The target is the immunity protein Imm1 from Eubacteriales, and the binder is a minibinder of 76 residues.

Target sequence: MIKTIFHTPCGDIIENIDLETMRRYLIDEFNSYWSQGSGDGFIDYFVDNHKISTMMLGPNEEYGIYLHVIDYKSDEEWLSIYNKNLLEEVVETADEIYASVGLFLPLELAWQGVECFLIHGDLSKKINWSQPDIIPDGGNW

Starting binder sequence: SRRRERLRAQLERMLPEAEEDGDDSFAALIRRALAILDDDDEDLSEDERRREDRELRELWFEIRYFRKYVRARRRR

The two are predicted to dock like this:
């Protein structure tokens, strides 16, 4: 049995968020929704009440959203990589938290990653994913 | 390192917030991450440093996960 839990920027919980609502938060209401509370969000993906993986969504009003996935079954960690040339420049993603500019995805591409994760608990093949080890010392995750 | 210095500054800013909240689990995560950062100057092999960095990333992810609820309680 598949279940998702979306932990909102305001610290609320939405069980099994529908795709239309999540897309509205991510695309249509991006700046207003992700400027609240902690600013970031987390999606837990469950199979038979076991948490298989978690995706963190980190916003920035200029660059979009970066995705950070932990796969508990394989013990693997993945970061969205959009522009490898901008991994040493950092920007604020949430309240005084920083991440490399090159991690952030344009919102439509980020949506494909979030949608795939909500449905399958998988990494979308439309996004370049890399281990965090590739982030240089001047960059951040 | 620049990343570790940045992370230390962020954790040091979060720690009073965690202690004020009274959530011992959240504060413990922050203190554990700071303890790893304090031990950074040793003669670590490249593999040992990678394992430390991985542990820091895992703690950081968990700290951000808990932080959202601390921030939500303070704003209500």
């Amino acid at each position: 049995m598949i279940k998702t839990i979306f932990h909102t920027p305001c610290g609320d919980i939405i069980e099994n968020i529908d795709l239309e609502t999540m897309r509205r938060y991510l695309i249509d209401e991006f700046n207003s929704y992700w400027s609240q509370g902690s600013g970031d969000g987390f999606i837990d993906y469950f199979v038979d009440n076991h948490k298989i993986s978690t995706m963190m969504l980190g916003p920035n009003e200029e660059y979009g959203i970066y995705l950070h996935v932990i796969d508990y079954k394989s013990d693997e960690e993945w970061l969205s990589i959009y522009n490898k040339n901008l991994l040493e420049e950092v920007v604020e993603t949430a309240d005084e938290i920083y991440a490399s500019v090159g991690l952030f995805l344009p919102l439509e591409l980020a949506w494909q990653g979030v949608e795939c994760f909500l449905i399958h608990g998988d990494l979308s093949k439309k996004i370049n994913w890399s281990q965090p080890d590739i982030i240089p010392d001047g960059g951040n995750w | 390192s620049r990343r570790r210095e940045r992370l230390r500054a962020q954790l040091e800013r979060m720690l009073p917030e965690a202690e004020e909240d009274g959530d011992d689990s959240f504060a413990a995560l922050i203190r554990r991450a700071l303890a790893i950062l304090d031990d950074d100057d040793e003669d670590l092999s490249e593999d040992e440093r990678r394992r430390e960095d991985r542990e820091l990333r895992e703690l950081w992810f968990e700290i951000r996960y808990f932080r959202k609820y601390v921030r939500a309680r303070r704003r209500r």

Nobody has made or tested any binder described here: the structures are computed models, and every effect on binding is a prediction.

## L56H/Y65L

Problem. Two positions on the binder's helix 3 change. In the parent, L56 grazes the target's W141, while Y65 hydrogen-bonds to the target's H7 and D44 and rests against H7, F42 and D44. Is the L56H/Y65L mutant a stronger or weaker binder than the parent?

Solution. Weaker, by prediction. H56 has no lasting contact with the target. L65 still lies on H7 and F42, but its side chain cannot hydrogen-bond, so the links to H7 and D44 go. The contacts do not show which mutation does the harm. The parent stays as it is.

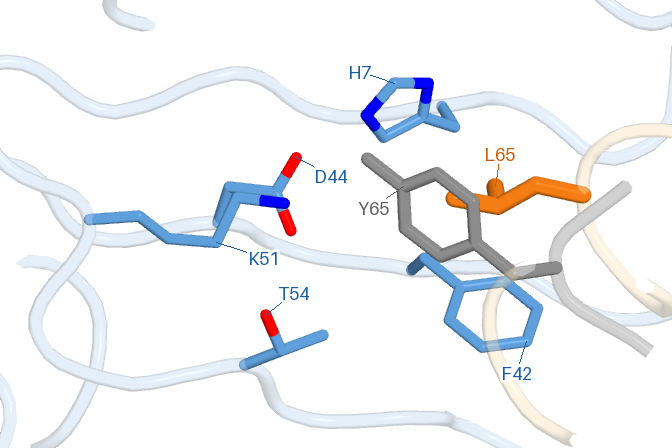
Close-up of Y65L, with the old side chain in gray, the new one in orange and the target's H7, F42, D44, K51 and T54 in blue. Each close-up shows one of several predicted models, with close polar atoms joined by dashes; only those that persist from model to model count as bonds in the text.

## R3K/Y65I

Problem. R3, on the binder's helix 1, is busy: its side chain hydrogen-bonds to the backbone of the target's I135, P136 and G139, its backbone pairs with that of D137, and it lies against D137, N140 and W141. It becomes lysine, and Y65 becomes isoleucine. Claim: the R3K/Y65I mutant is a better binder than the parent. Agree or disagree?

Solution. Agree; it is predicted to bind better. Yet K3 keeps only the hydrogen bond to the backbone of I135, plus contact with I135 and W141, and I65 keeps H7 and F42 but not the hydrogen bonds. A greasy side chain may suit F42 well, but the contact list, shorter at both positions, does not really explain the gain. Both mutations carry forward into the new parent.

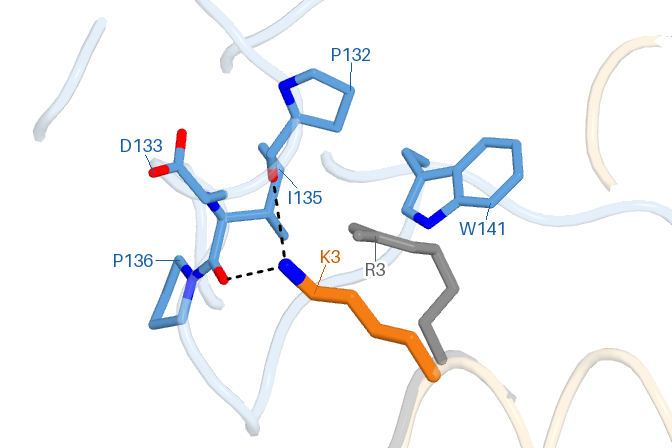
Close-up of R3K, with the old binder laid onto the new pose, beside the target's P132, D133, I135, P136 and W141.

## R2W/I65Q

Problem. R2, at the start of helix 1, sits against the target's D137; I65 covers H7 and F42. In terms of binding, is the R2W/I65Q mutant an improvement or a regression over the parent?

Solution. A regression, the model predicts. W2 only grazes D137, and Q65 touches the same two target residues as I65 did. The likeliest reason is polarity: glutamine is a poorer match for the ring of F42 than isoleucine is. Still, W2 may share the blame. The parent keeps R2 and I65.

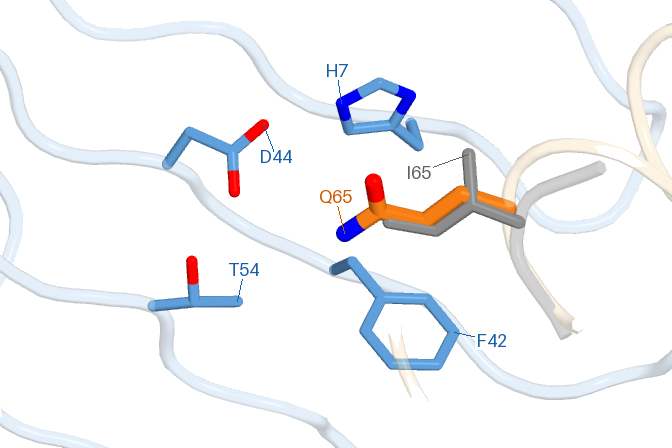
Close-up of I65Q beside the target's H7, F42, D44 and T54.

## F61M/I65K

Problem. On helix 3, F61 lies on a mostly greasy patch of the target: F42, T54, M56, H68 and I70. Its neighbor I65 rests on H7 and F42. Is the F61M/I65K mutant a stronger or weaker binder than the parent?

Solution. Weaker, as predicted. M61 holds on to F42, M56, H68 and I70 but loses T54. K65 keeps its neighbors and gains a salt bridge with D44, though it also sits near the target's like-charged K51. Perhaps the flexible methionine covers the patch less well than the aromatic ring, but the pair is not separated here. The parent is unchanged.

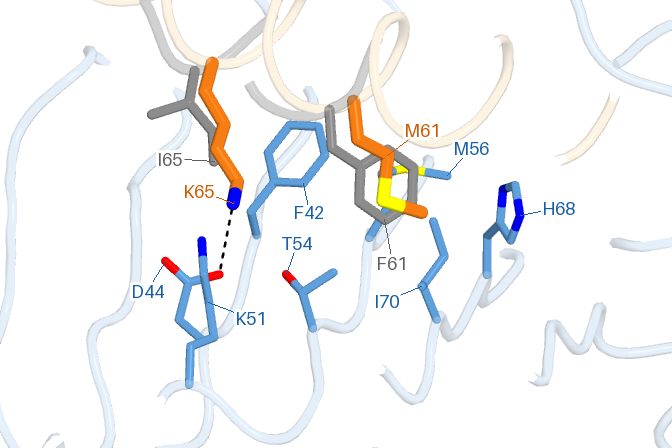
Close-up of F61M and I65K beside the target's F42, D44, K51, T54, M56, H68 and I70.

## F61H/K68R

Problem. F61 faces the same patch. K68, further along helix 3, makes a salt bridge with the target's D40 and hydrogen-bonds to S38 and to the backbone of T8 and D40. Claim: the F61H/K68R mutant is a better binder than the parent. Agree or disagree?

Solution. Disagree; it is predicted to bind far worse. R68 retains the salt bridge and all those hydrogen bonds, and adds contact with P9 and S38. H61, by contrast, merely grazes M56. The loss therefore probably lies at 61, where a smaller, more polar ring replaces phenylalanine. F61 and K68 remain in the parent.

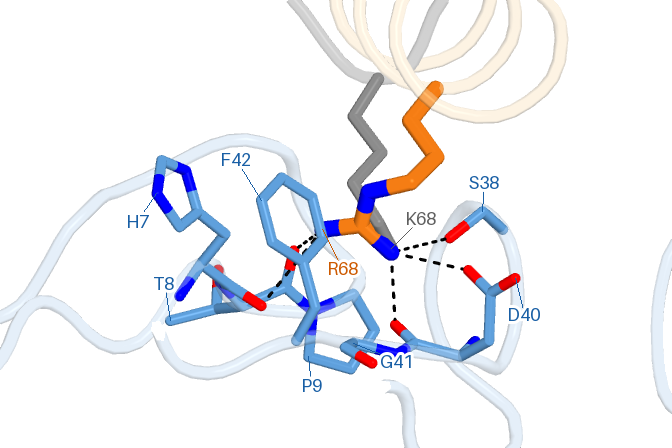
Close-up of K68R beside the target's H7, T8, P9, S38, D40, G41 and F42.

## R13F/F61Q

Problem. R13, on helix 1, just brushes the target's E96. F61 is in its usual place on the patch. In terms of binding, is the R13F/F61Q mutant an improvement or a regression over the parent?

Solution. A regression, according to the prediction. F13 lies more fully against E96, but without a charge to offer it. Q61 reaches only F42 and I70, giving up T54, M56 and H68. A polar chain is a likely misfit on so greasy a surface, though F13 may contribute too. The parent stands.

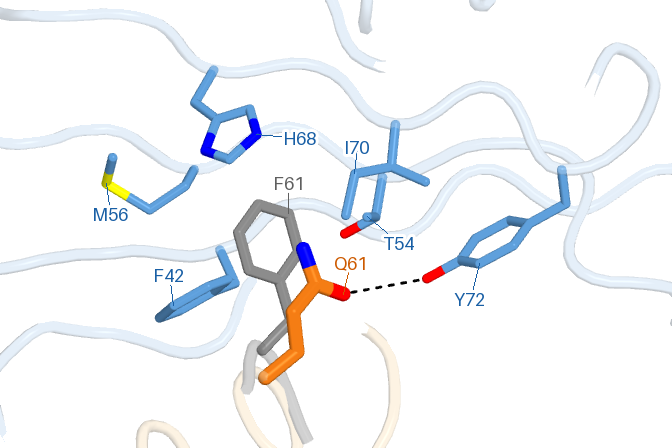
Close-up of F61Q beside the target's F42, T54, M56, H68, I70 and Y72.

## R64N/A72F

Problem. R64, mid-helix 3, does two jobs: a salt bridge with the target's D40, and contact with F42, M56 and I97. A72, near the helix's end, touches G11. Is the R64N/A72F mutant a stronger or weaker binder than the parent?

Solution. Weaker, in the model's estimate. N64 keeps only F42; short and uncharged, it probably fails at both jobs. F72 leaves G11 for C10, G37 and S38, and its share of the result is unknown. The parent is kept.

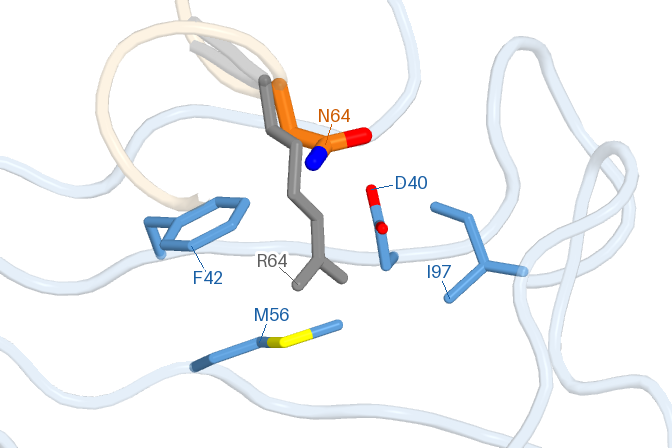
Close-up of R64N beside the target's D40, F42, M56 and I97.

## W60A/R75K

Problem. W60, on helix 3, has no lasting contact with the target in the parent. R75, near the end of that helix, hydrogen-bonds to the backbone of C10. Claim: the W60A/R75K mutant is a better binder than the parent. Agree or disagree?

Solution. Disagree; the prediction is worse binding. A60 touches nothing, just as W60 did, and K75 loses the bond to C10. Meanwhile the binder's L7 and L56 move onto W141. One lost hydrogen bond may matter, but the contacts leave most of this result unexplained. W60 and R75 stay.

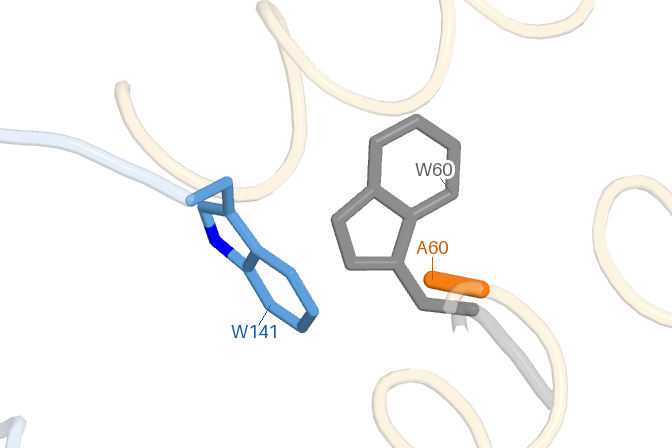
Close-up of W60A beside the target's W141.

## R57Q/R64Y

Problem. R57, on helix 3, forms a salt bridge with the target's E77 and lies against E77 and W141. R64 pairs with D40 as before. In terms of binding, is the R57Q/R64Y mutant an improvement or a regression over the parent?

Solution. A regression, and a large one by prediction. Q57 just grazes I70 and E77. Y64 swaps the salt bridge for a hydrogen bond to D40 and loses I97. The whole binder shifts in its pose, and K3 now pairs with E77. Neutral glutamine cannot replace arginine's charge opposite E77, which may be the main cost, but Y64 is not cleared. The parent is unaltered.

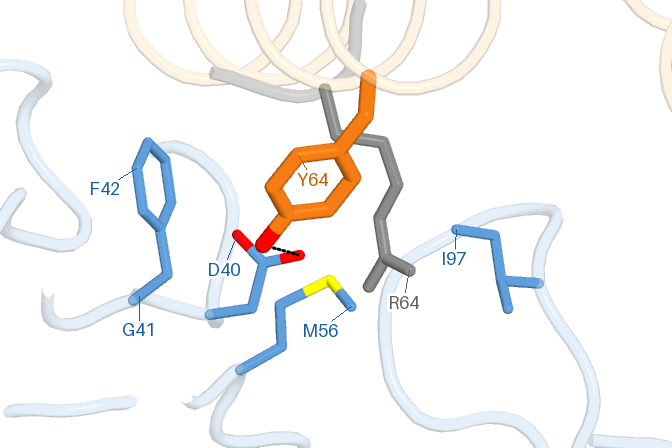
Close-up of R64Y beside the target's D40, G41, F42, M56 and I97.

## R57N/F61L

Problem. Here R57, the partner of E77, and F61, the ring on the greasy patch, change together. Is the R57N/F61L mutant a stronger or weaker binder than the parent?

Solution. Far weaker, the prediction says. N57 manages a hydrogen bond to E77 but no salt bridge, and it loses W141. L61 is greasy yet smaller than phenylalanine, and touches only F42 and I70. Both losses plausibly count, and this mutant cannot divide them. Neither mutation is kept.

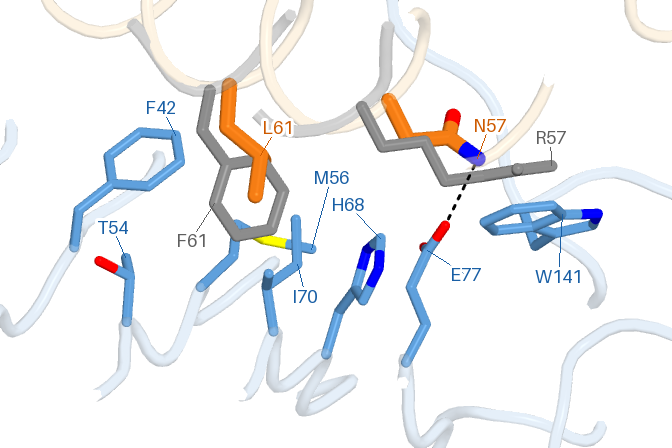
Close-up of F61L and R57N beside the target's F42, T54, M56, H68, I70, E77 and W141.

## R64M/I65K

Problem. R64 gives up its charge while its neighbor I65 gains one. Claim: the R64M/I65K mutant is a better binder than the parent. Agree or disagree?

Solution. Disagree; it is predicted to be about equal. M64 drops the salt bridge with D40 and contact with M56, but keeps F42 and I97. K65 stays on H7 and F42 and pairs with D44, again near K51. Elsewhere, R67 and R76 lose salt bridges with D95 and D12, while R57 reaches H68 and I70. Gains and losses seem to cancel. The parent remains.

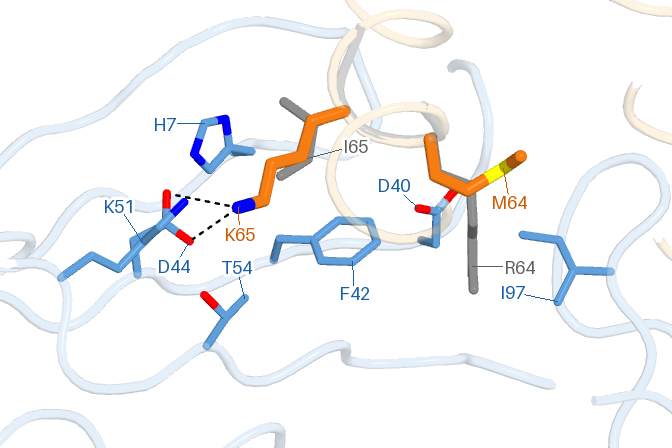
Close-up of I65K and R64M beside the target's H7, D40, F42, D44, K51, T54 and I97.

## E58P/I65E

Problem. E58, on helix 3, rests against the target's I70 and Y72; I65 is on H7 and F42. In terms of binding, is the E58P/I65E mutant an improvement or a regression over the parent?

Solution. A regression, again predicted to be large. P58 keeps Y72 but loses I70. E65 keeps its neighbors, yet brings a negative charge close to D44, which is negative too. That repulsion may hurt, as may a proline inside a helix; the pair leaves the balance open. The parent holds.

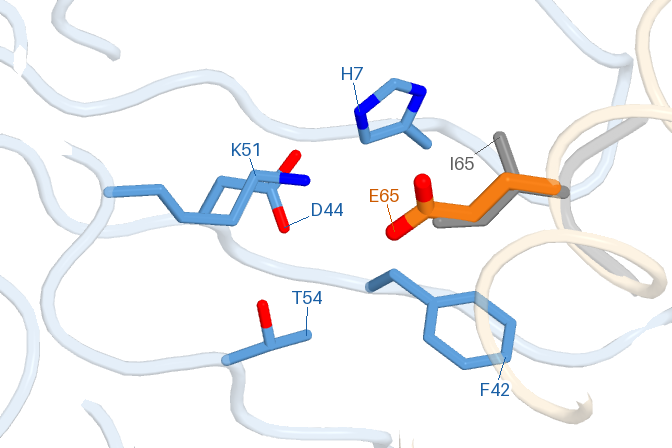
Close-up of I65E beside the target's H7, F42, D44, K51 and T54.

## E58Q/R64K

Problem. E58 loses its charge, while R64 keeps a positive one on a different side chain. Is the E58Q/R64K mutant a stronger or weaker binder than the parent?

Solution. Neither; it is predicted to be roughly on par. Q58 still touches I70 and Y72 and adds a hydrogen bond to D75. K64 pairs with both D40 and D95 but leaves M56 and I97. More charge pairing probably offsets less greasy contact at 64. The parent is not replaced.

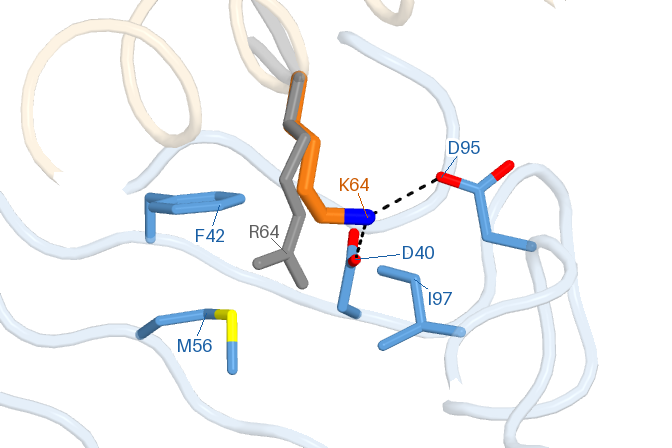
Close-up of R64K beside the target's D40, F42, M56, D95 and I97.

## R2S/K68Y

Problem. R2 sits against D137, and K68 holds D40, S38 and the backbone of T8. Claim: the R2S/K68Y mutant is a better binder than the parent. Agree or disagree?

Solution. Disagree; it is predicted to bind worse. S2 stays beside D137 and hydrogen-bonds to it through its own backbone. Y68 lies on H7, T8, S38 and F42 and keeps the bond to T8's backbone, but loses those to S38 and D40. Uncharged tyrosine cannot form a salt bridge with D40, a likely part of the cost. R2 and K68 are retained.

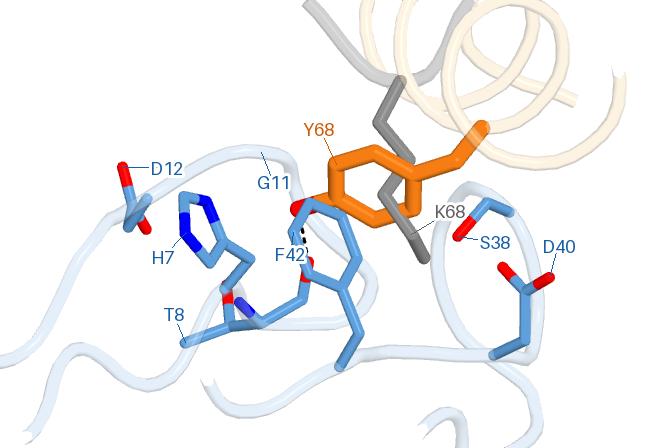
Close-up of K68Y beside the target's H7, T8, G11, D12, S38, D40 and F42.

## E58K/R64M

Problem. E58 reverses its charge beside I70 and Y72, and R64 becomes greasy. In terms of binding, is the E58K/R64M mutant an improvement or a regression over the parent?

Solution. An improvement, by prediction. K58 keeps I70 and Y72 and adds a salt bridge with D75. M64 loses D40 and M56 but holds F42 and I97, while W60 settles on M56 and R57 on H68. A positive charge suits acidic D75, so K58 is a plausible source of the gain, though not an isolated one. Both mutations join R3K and Y65I in the new parent.

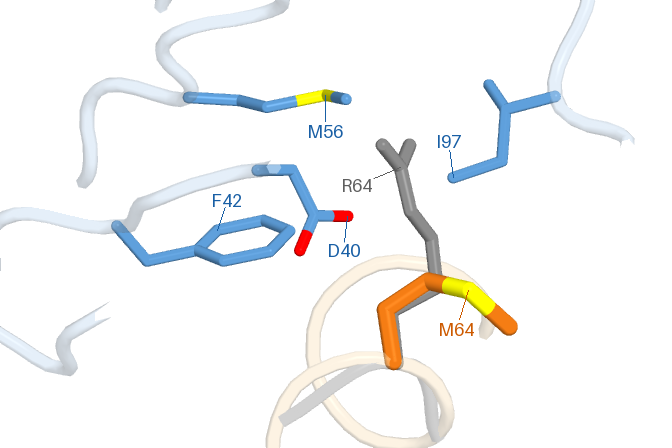
Close-up of R64M beside the target's D40, F42, M56 and I97.

## R50K/A72K

Problem. R50, at the start of helix 3, forms a salt bridge with the target's D133. A72, near the other end, grazes C10 and G11. Is the R50K/A72K mutant a stronger or weaker binder than the parent?

Solution. Neither; the two are predicted to be about level. K50 keeps the salt bridge with D133. K72 lies on G11 and gains one with D12. That addition may bring little because the parent's R76 already pairs with D12. The parent stays.

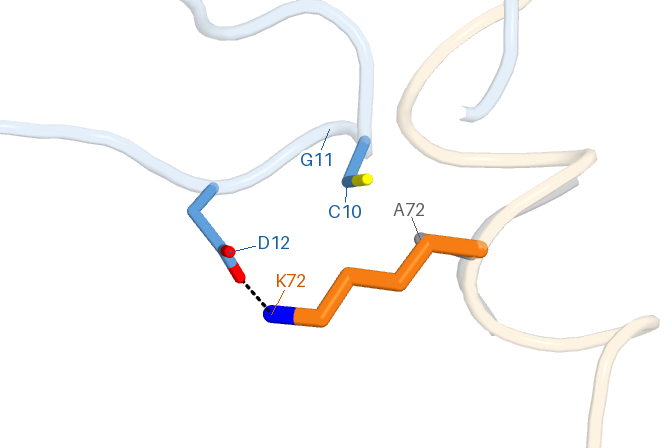
Close-up of A72K beside the target's C10, G11 and D12.

## The overall best

The best design is the E58K/R64M mutant, which carries R3K, Y65I, E58K and R64M. It is predicted to bind far more strongly than the starting design, and its modelled interface is a confident one.

Final binder sequence: SRKRERLRAQLERMLPEAEEDGDDSFAALIRRALAILDDDDEDLSEDERRREDRELRKLWFEIMIFRKYVRARRRR

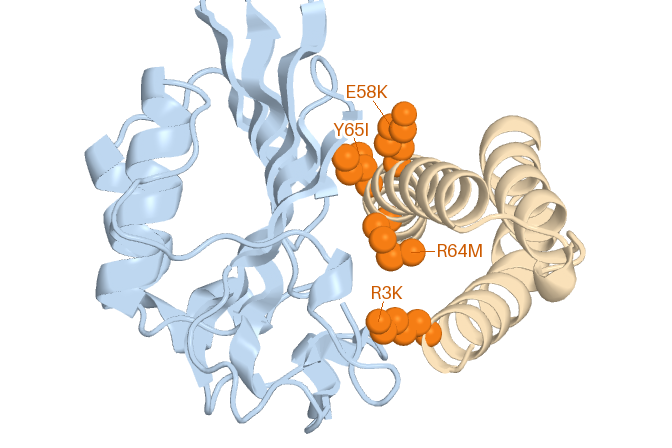
The whole final complex, with the target in pale blue, the binder in pale orange and the side chains that differ from the start as orange spheres.

## What Imm1 wants from a binder

The predictions favor a helix that sets one aromatic ring on a greasy patch and surrounds it with positive charge. Every mutant here changes two positions, so these lessons are leanings, not proofs.

The ring is F61, on the target's F42, T54, M56, H68 and I70. Methionine, histidine, glutamine and leucine there all come with weaker predicted binding. Next to it, position 65 faces H7 and F42. Isoleucine serves well, lysine appears in one level mutant and one weaker one, and glutamine and glutamate appear only in weaker ones.

The charges answer an acidic target. R57 faces E77, and both neutral replacements come with large predicted losses. K68 faces D40; arginine preserves its contacts, while tyrosine loses the salt bridge. K58 suits D75 and appears in the best design. Position 64 is more tolerant: methionine and lysine can hold their own, while asparagine and tyrosine accompany losses. At position 3, lysine is in the best design, for reasons the contacts leave unclear.

What to avoid, then, is a polar or undersized side chain at 61, a neutral one at 57, a negative charge near D44, and probably proline at 58. Extra charge near D12 is harmless in the one mutant that adds it, but brings no predicted gain.